User: The target is a bacterial glyoxalase/fosfomycin resistance/dioxygenase domain-containing protein: MLRTMFQMYLKNSVEAVEMYQKAFDAKLLYESKNEDGSYLHAELDACGQVLAISEALDERKIGNTMQFCFHFGEGNEEIVKRAYEVLKDGAKINQPLGPCFFSSCMFGIVDKFGVDWCIFV

The starting design is an 83-residue minibinder: GSAEYQEALAALLEVKREVREFLRENDLSEEERQEVKEAYIELAREFVREHRDDVREQFGFGGRGALSFSWAPLEESLDDAAQ

Folding the sequences together gives this model.
Amino acid sequence: MLRTMFQMYLKNSVEAVEMYQKAFDAKLLYESKNEDGSYLHAELDACGQVLAISEALDERKIGNTMQFCFHFGEGNEEIVKRAYEVLKDGAKINQPLGPCFFSSCMFGIVDKFGVDWCIFV
Amino acid sequence: GSAEYQEALAALLEVKREVREFLRENDLSEEERQEVKEAYIELAREFVREHRDDVREQFGFGGRGALSFSWAPLEESLDDAAQ
């Protein structure tokens, strides 16, 4: 295996990429734009995980069978907090930032683009 | 959760911190490390059984993923200095 990436098809891909860049201090590795300025394809290095984002051409049904689980490890609470403060804008908050039985600092949300996150130390 | 639940949760997480420190500071065999991790995992399982209703409430209506969450991330976090 050379690498992994998760391909996401999102409406408003420019806004989505900007949000994830802020949330994860993510590096844009690759970009290609549609004529309207939306992303044909973008790749972000989100703390070592590649997120691939393309503009959704069709209406997409938000599913509930997948969730990103970013486990940063204890001592990285600042990273988790940054992601929460950015991603919570317009999100459905399932678990607000705080301790739970398996982590001292955890949150669970569905962001405004319909992406499901479980992020913890 | 209740103040009692939050106090119990804080105690569980303090034990986790102490276990992590113990595993980091001691040159244990792989078998010894596994024994320590399994003991803490059992403590955490007992906590979840003891506080079942509070744990379910904490994860709420939309918390389905967390309740089905694997114990593997917890075990991994105990000894994350072992690469």

Where do they meet?

Expert: The binder's three helices gather around a target loop running from Pro99 to Ser104, which includes Phe101 and Phe102. The site also takes in the target's Glu74 and strand residues such as Gln95, Met106 and Phe120. Every structure and outcome here is computed, and none comes from a binding measurement.

User: Take that design as the incumbent, the best so far, on which each trial's replacements are made. Could R64S weaken the interaction?

Expert: Unlikely; predicted binding stays similar. Arg64, in helix 3, forms a salt bridge with target Asp116, whereas serine finds no lasting partner. That charge pair appears dispensable, but removing it gains nothing, so the incumbent stays.

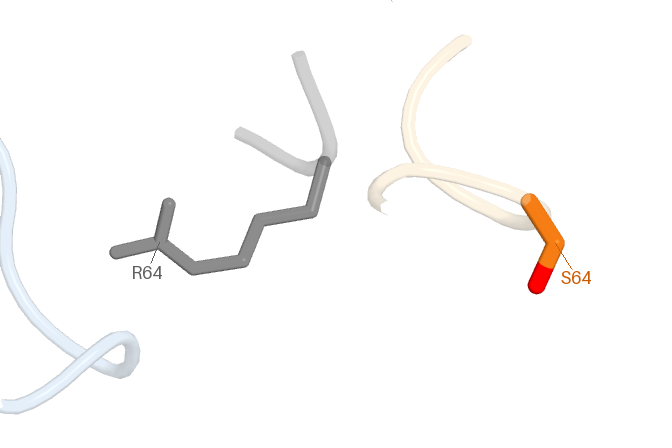
R64S, with the old binder laid onto the new pose, the old side chain gray and the new orange; target residues, blue in other close-ups, are too distant to appear. Here and below, any dashes link polar atoms that lie close in one sampled model; a bond that most other predictions lack is treated as absent in the text.

User: Suppose F59Y and S77T are present. Does this become a poorer binder?

Expert: Yes, it is predicted to be poorer. Phe59, in helix 2, nestles among target Gln95, Cys100, Phe101, Phe102 and Met106, while Ser77 in helix 3 grazes target His71. A hydroxyl may be awkward in those largely nonpolar surroundings of position 59, but the variant cannot be placed reliably, and neither replacement can be blamed alone.

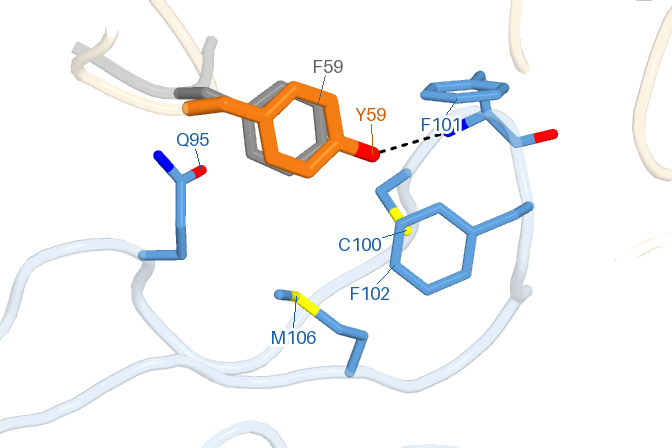
F59Y among target Gln95, Cys100, Phe101, Phe102 and Met106.

User: Classify the effect of F59W on binding as increased, decreased or unchanged.

Expert: It is predicted to be about unchanged. Tryptophan retains an aromatic face that could suit the target's Phe101 and Phe102. Its placement is uncertain, however, so whether it keeps phenylalanine's contacts is unknown.

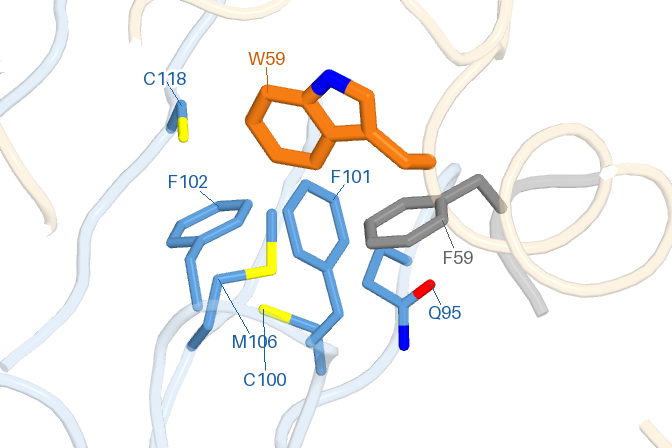
F59W with target Gln95, Cys100, Phe101, Phe102, Met106 and Cys118.

User: Could K16L weaken the interaction?

Expert: Unlikely; it is expected to stay similar. Lys16, in helix 1, pairs with target Glu74 and hydrogen-bonds to the backbone of target Phe102. Leucine can do neither. Elsewhere, binder Pro73 meets target Phe102 and binder Glu76 gains a hydrogen bond to target His71, which may compensate.

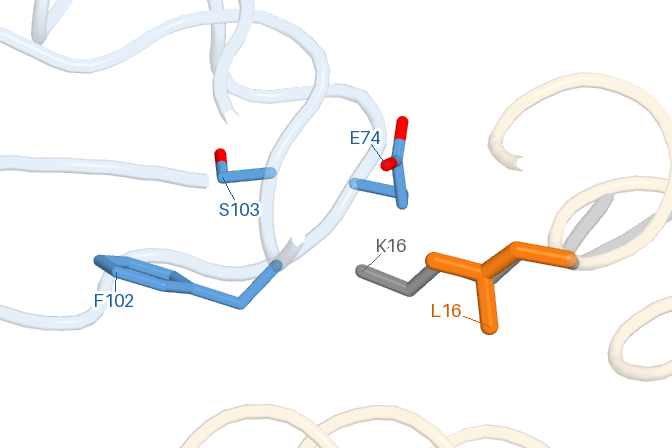
K16L near target Glu74, Phe102 and Ser103.

User: Suppose a trial combines V55M and G62L. Is the binder poorer?

Expert: No, it is modelled as about equally good. Methionine at 55, in helix 2, leans on target Phe101 as valine does, and loop position 62 makes no consistent contact either way. Binder Phe69 picks up target Cys69 and Cys118 without evident benefit.

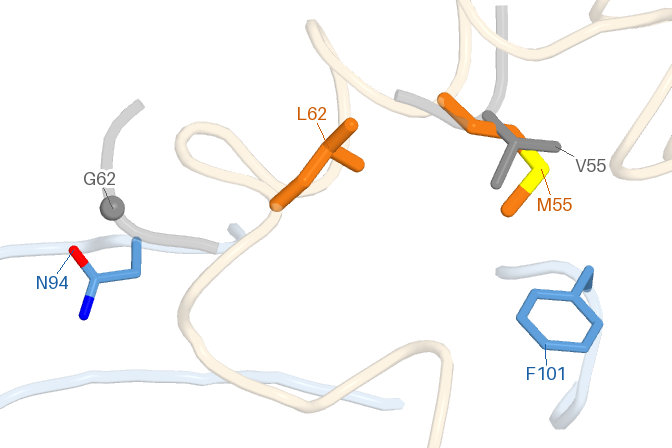
V55M and G62L with target Asn94 and Phe101.

User: Does L9Y leave binding increased, decreased or unchanged?

Expert: Decreased, by prediction. Leu9, in helix 1, lies against target Pro99, Cys100 and Phe101. Tyrosine's longer, rigid side chain may fit poorly against this loop, though there is no dependable model of the variant complex to confirm it.

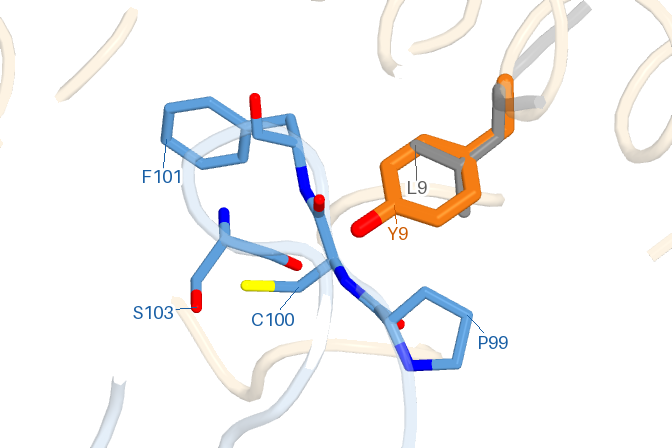
L9Y laid onto the earlier design's pose, beside target Pro99, Cys100, Phe101 and Ser103.

User: Could R20S, Q58W and L74V together weaken the interaction?

Expert: Yes, the prediction is that they weaken it. In the incumbent, Arg20 of helix 1 touches target Glu74, and Leu74 of helix 3 touches target Phe102. Gln58 of helix 2 rests on target Cys100 and hydrogen-bonds to the Pro99 backbone. Shortening two side chains while enlarging another could disturb any of these, but the new arrangement is unresolved.

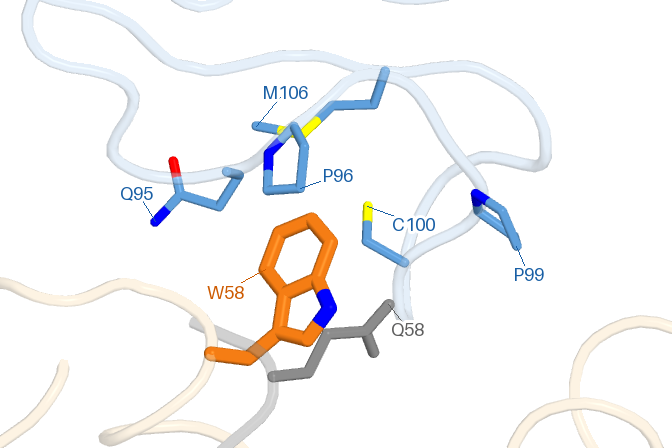
Q58W with target Gln95, Pro96, Pro99, Cys100 and Met106.

User: Suppose G62S and G63N are present. Does the binder suffer?

Expert: No, computed binding is about as before, although the binding geometry is uncertain. These glycines, where a loop enters helix 3, have no stable hold on the target, so there may be little to lose.

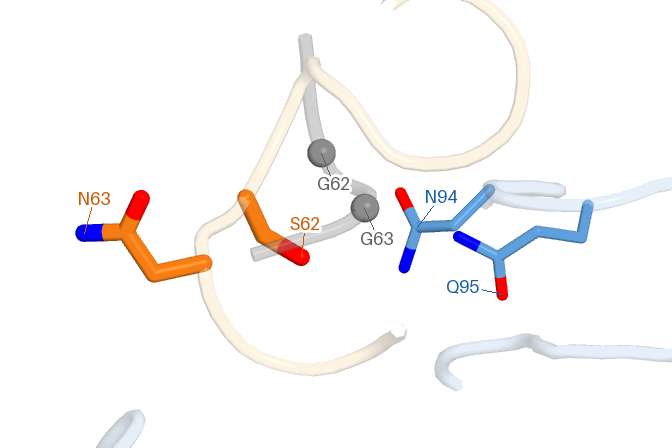
G62S and G63N near target Asn94 and Gln95.

User: Classify the combined effect of F59Y, G63S and P73L.

Expert: Essentially unchanged in the prediction. Tyr59 keeps target Phe102 and Met106 but lets go of Gln95, Cys100 and Phe101. In helix 3, Leu73 meets target Phe120 as proline does, and Ser63 stays unengaged. Tyrosine at 59 thus seems tolerable in this company.

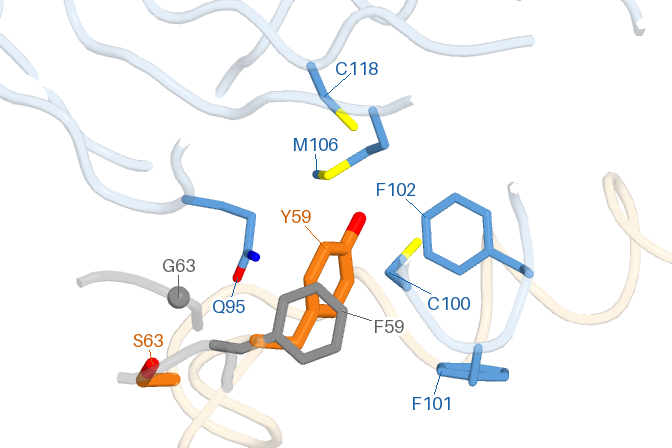
F59Y and G63S with target Gln95, Cys100, Phe101, Phe102, Met106 and Cys118.

User: Could L9F, F47I and L74K weaken the interaction?

Expert: Yes, they are expected to weaken it. The incumbent's Leu9 lines the target loop, Phe47 of helix 2 presses on target Phe101, and Leu74 meets target Phe102. The trial reshapes two nonpolar contacts and puts a charge at a third. Any of these could be costly, and without a trustworthy structure the cause stays open.

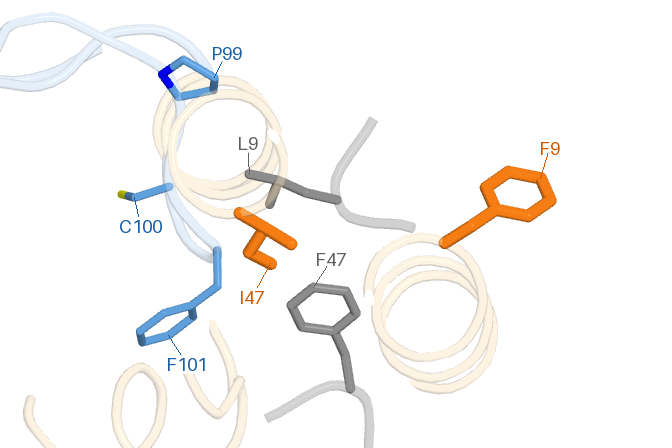
L9F and F47I laid onto the earlier design's pose, with target Pro99, Cys100 and Phe101.

User: Suppose Q58L, G62E and W71L are present. Is this a poorer binder?

Expert: Yes, it is computed to be poorer. Leucine cannot supply Gln58's side-chain hydrogen bond to target Pro99, and it offers target Phe101 less surface than Trp71 of helix 3 does. Gly62 has no regular contact to lose. Either loss is plausible, but how this variant docks is unclear. The starting design remains the incumbent.

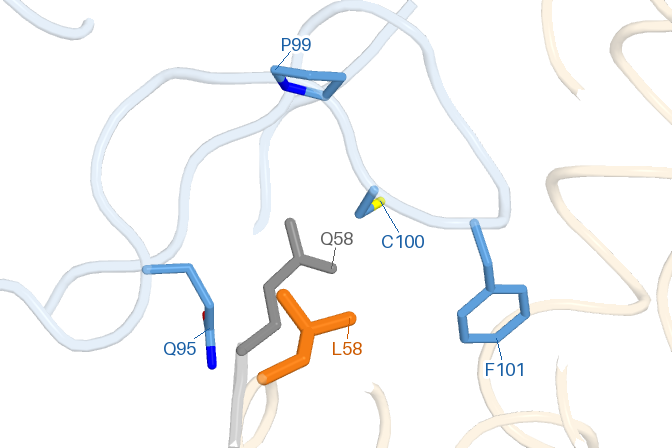
Q58L laid onto the earlier design's pose, with target Gln95, Pro99, Cys100 and Phe101.

User: Classify the effect of S70G with E76V.

Expert: Predicted binding is increased. Both sit in helix 3. Glu76 only brushes target His71, whereas valine settles against it, offering the ring a nonpolar surface. Ser70 has no regular contact, while glycine lightly touches target Phe101 and Phe102. Binder Phe69 also gains target Cys118. The helix may be seating more snugly, though the credit cannot be divided. Both replacements enter the incumbent.

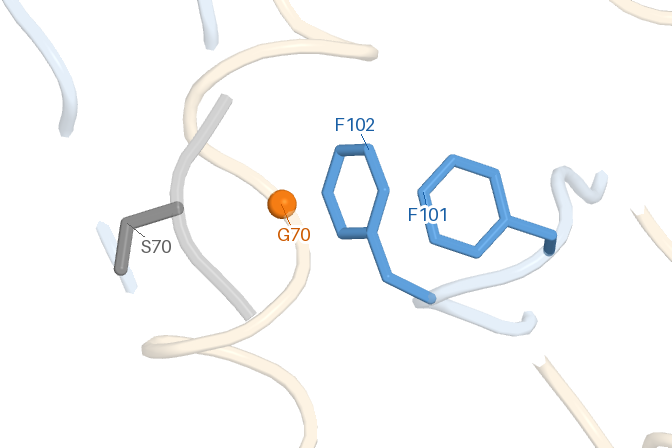
S70G beside target Phe101 and Phe102, with the old binder laid onto the new pose.

User: Could F69V weaken the interaction?

Expert: Yes, a weaker interaction is expected. The incumbent's Phe69, in helix 3, spans target Cys69, Phe102, Cys118 and Phe120. Valine just skims that Cys69, and is probably too short to cover this hydrophobic patch. Phenylalanine stays.

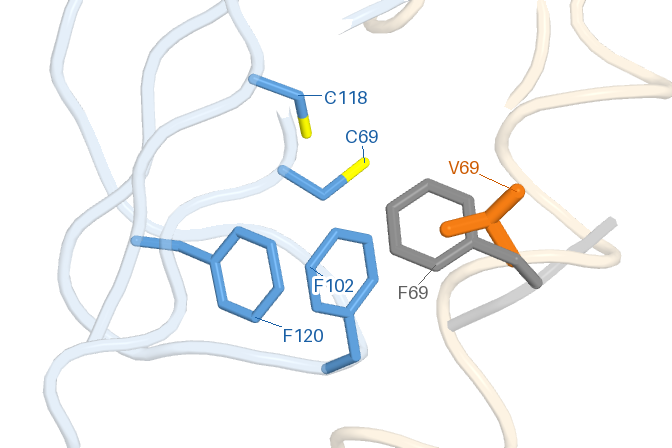
F69V with target Cys69, Phe102, Cys118 and Phe120.

User: Suppose P73A is present. Does the binder become poorer?

Expert: No, it is modelled as a better one. Pro73 rests on target Phe120, while alanine reaches both Phe120 and Phe102, although binder Leu74 comes away from the latter. Proline lacks the backbone hydrogen needed for regular helical bonding, so alanine may let helix 3 lie more evenly across the two rings. The incumbent takes Ala73.

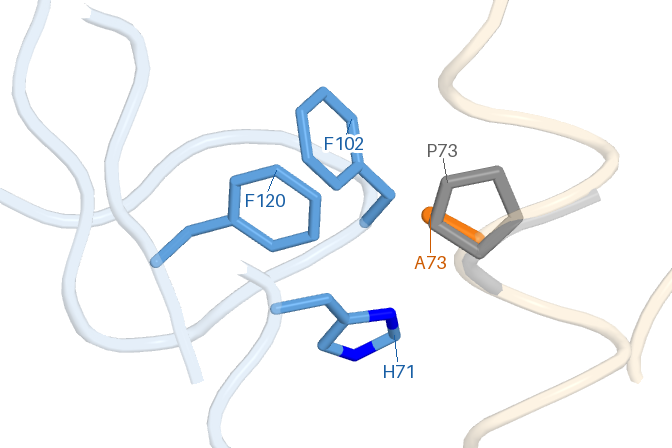
P73A with target His71, Phe102 and Phe120.

User: Do Q58M and A73F leave binding increased, decreased or unchanged?

Expert: Greatly decreased, according to the prediction. Met58 stays on target Cys100 and makes a backbone hydrogen bond to target Gln95, but gives up glutamine's bond to Pro99. Phe73 adds target Cys69 to alanine's partners. Binder Arg20 gains a salt bridge with target Glu74, and binder Leu74 regains target Phe102.

Meanwhile, binder Leu12, Phe59 and Ala66 part from target Phe101, Met106 and Phe102, respectively. Losses across all three helices suggest a shifted fit that the new contacts cannot repay. Either replacement could be responsible, and neither is kept.

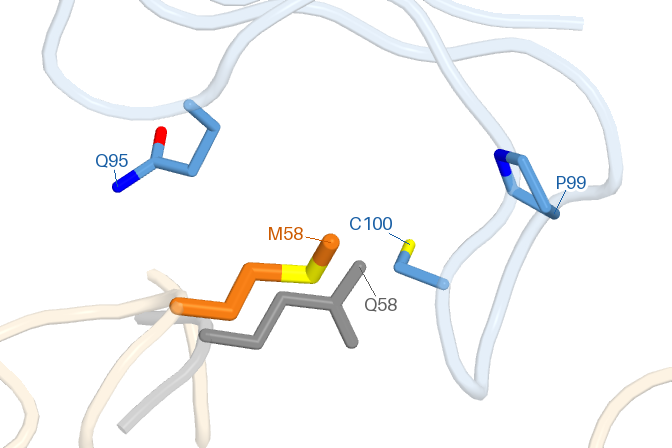
Q58M with target Gln95, Pro99 and Cys100.

User: Could G63A, A66M and L67I weaken the interaction?

Expert: Unlikely; they are predicted to strengthen it. All lie in helix 3 and keep their old roles: 66 meets target Phe102, 67 meets target Phe101, and 63 stays free. Binder Phe59 gains a backbone hydrogen bond to target Gln95, while binder Phe69 leaves target Cys118. Flexible methionine may cover an aromatic ring more fully, and alanine at 63 may steady the helix, but no trial separates these effects. All three join the incumbent.

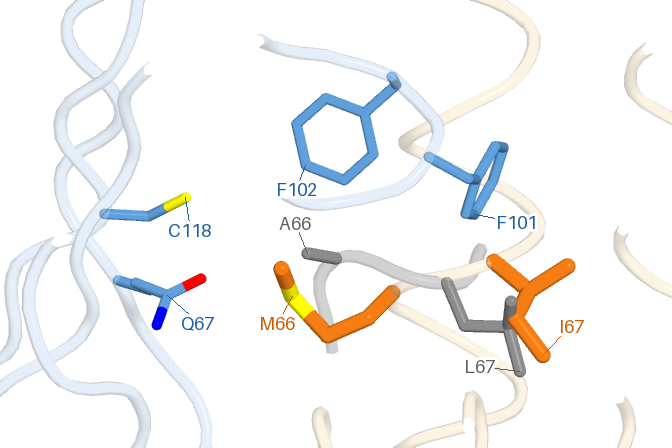
A66M and L67I with target Gln67, Phe101, Phe102 and Cys118.

User: Suppose L9F and F47I are present, this time without L74K. Is the binder poorer?

Expert: Yes, it is expected to be poorer. Phe9 trades leucine's hold on target Pro99 and Cys100 for Phe101, while Ile47 loses the contact that phenylalanine has with that same ring. Binder Leu12 also leaves target Phe101, and binder Leu13 leaves target Pro99. The binder's Arg20 salt bridge and Leu74 contact reappear, apparently without making up for looser packing around the loop. The pair is therefore unfavorable here even without the lysine, and the incumbent stands.

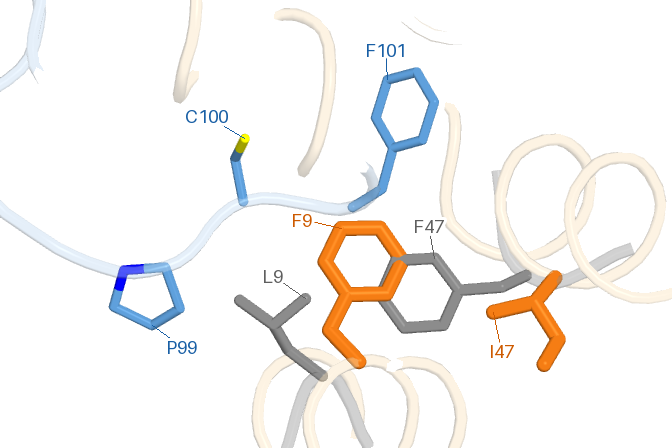
L9F and F47I with target Pro99, Cys100 and Phe101.

User: Classify the effect of G70W.

Expert: Computed binding is sharply decreased. Tryptophan presses on target Phe101 and Phe102, which glycine only grazes, but binder Ile67 and Met66 lose those same rings, and binder Leu13 loses target Pro99. Binder Phe69 and Leu74 do recover target Cys118 and Phe102, respectively. The bulky side chain probably acts as a wedge, displacing neighbors that already fit well. Glycine stays.

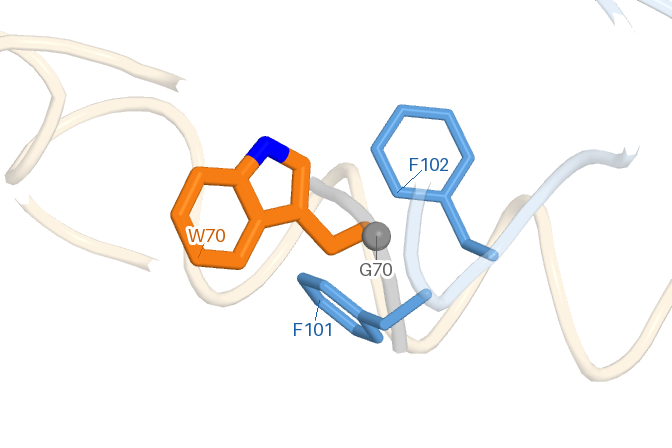
G70W with target Phe101 and Phe102.

User: Which design is best overall?

Expert: The incumbent carrying G63A, A66M, L67I, S70G, P73A and E76V, all in helix 3. It is predicted to be far better than the start, with a confidently modelled interface. Its sequence is: GSAEYQEALAALLEVKREVREFLRENDLSEEERQEVKEAYIELAREFVREHRDDVREQFGFGARGMISFGWAALEVSLDDAAQ

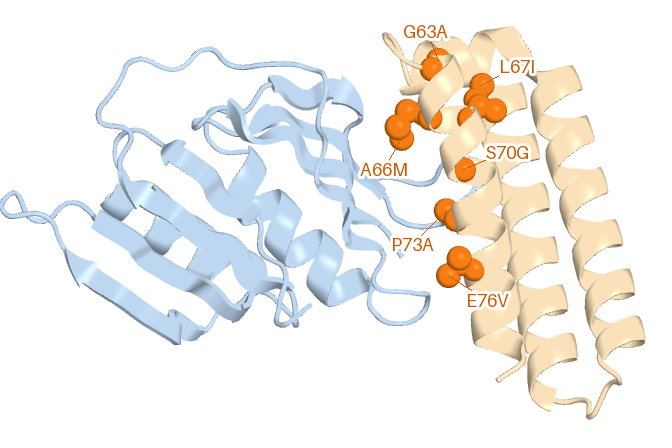
The whole final complex, with the target pale blue, the binder pale orange and the side chains that differ from the start as orange spheres.

User: What does this target want from a binder?

Expert: The predictions favor a close nonpolar enclosure of target Phe101 and Phe102. Binder Leu12, Phe47, Val48, Ile67 and Trp71 surround the first ring, binder Met66, Phe69 and Ala73 meet the second, and binder Phe59 touches both. Along helix 3, they favor a broad aromatic side chain at 69, alanine over proline at 73, and glycine at 70 together with a valine at 76 facing target His71.

Beside target Pro99 and Cys100, the favored design keeps leucine at 9 and a hydrogen-bonding glutamine at 58. Every trial replacing that glutamine fares worse, though none changes it alone. The salt bridges from binder positions 16 and 64 each seem expendable.

The predictions argue against aromatic bulk at 9, a short side chain at 69 and a large one at 70, and they suggest caution about bulk at 73. An added contact appears to be worth little when the surrounding packing is lost to make room for it.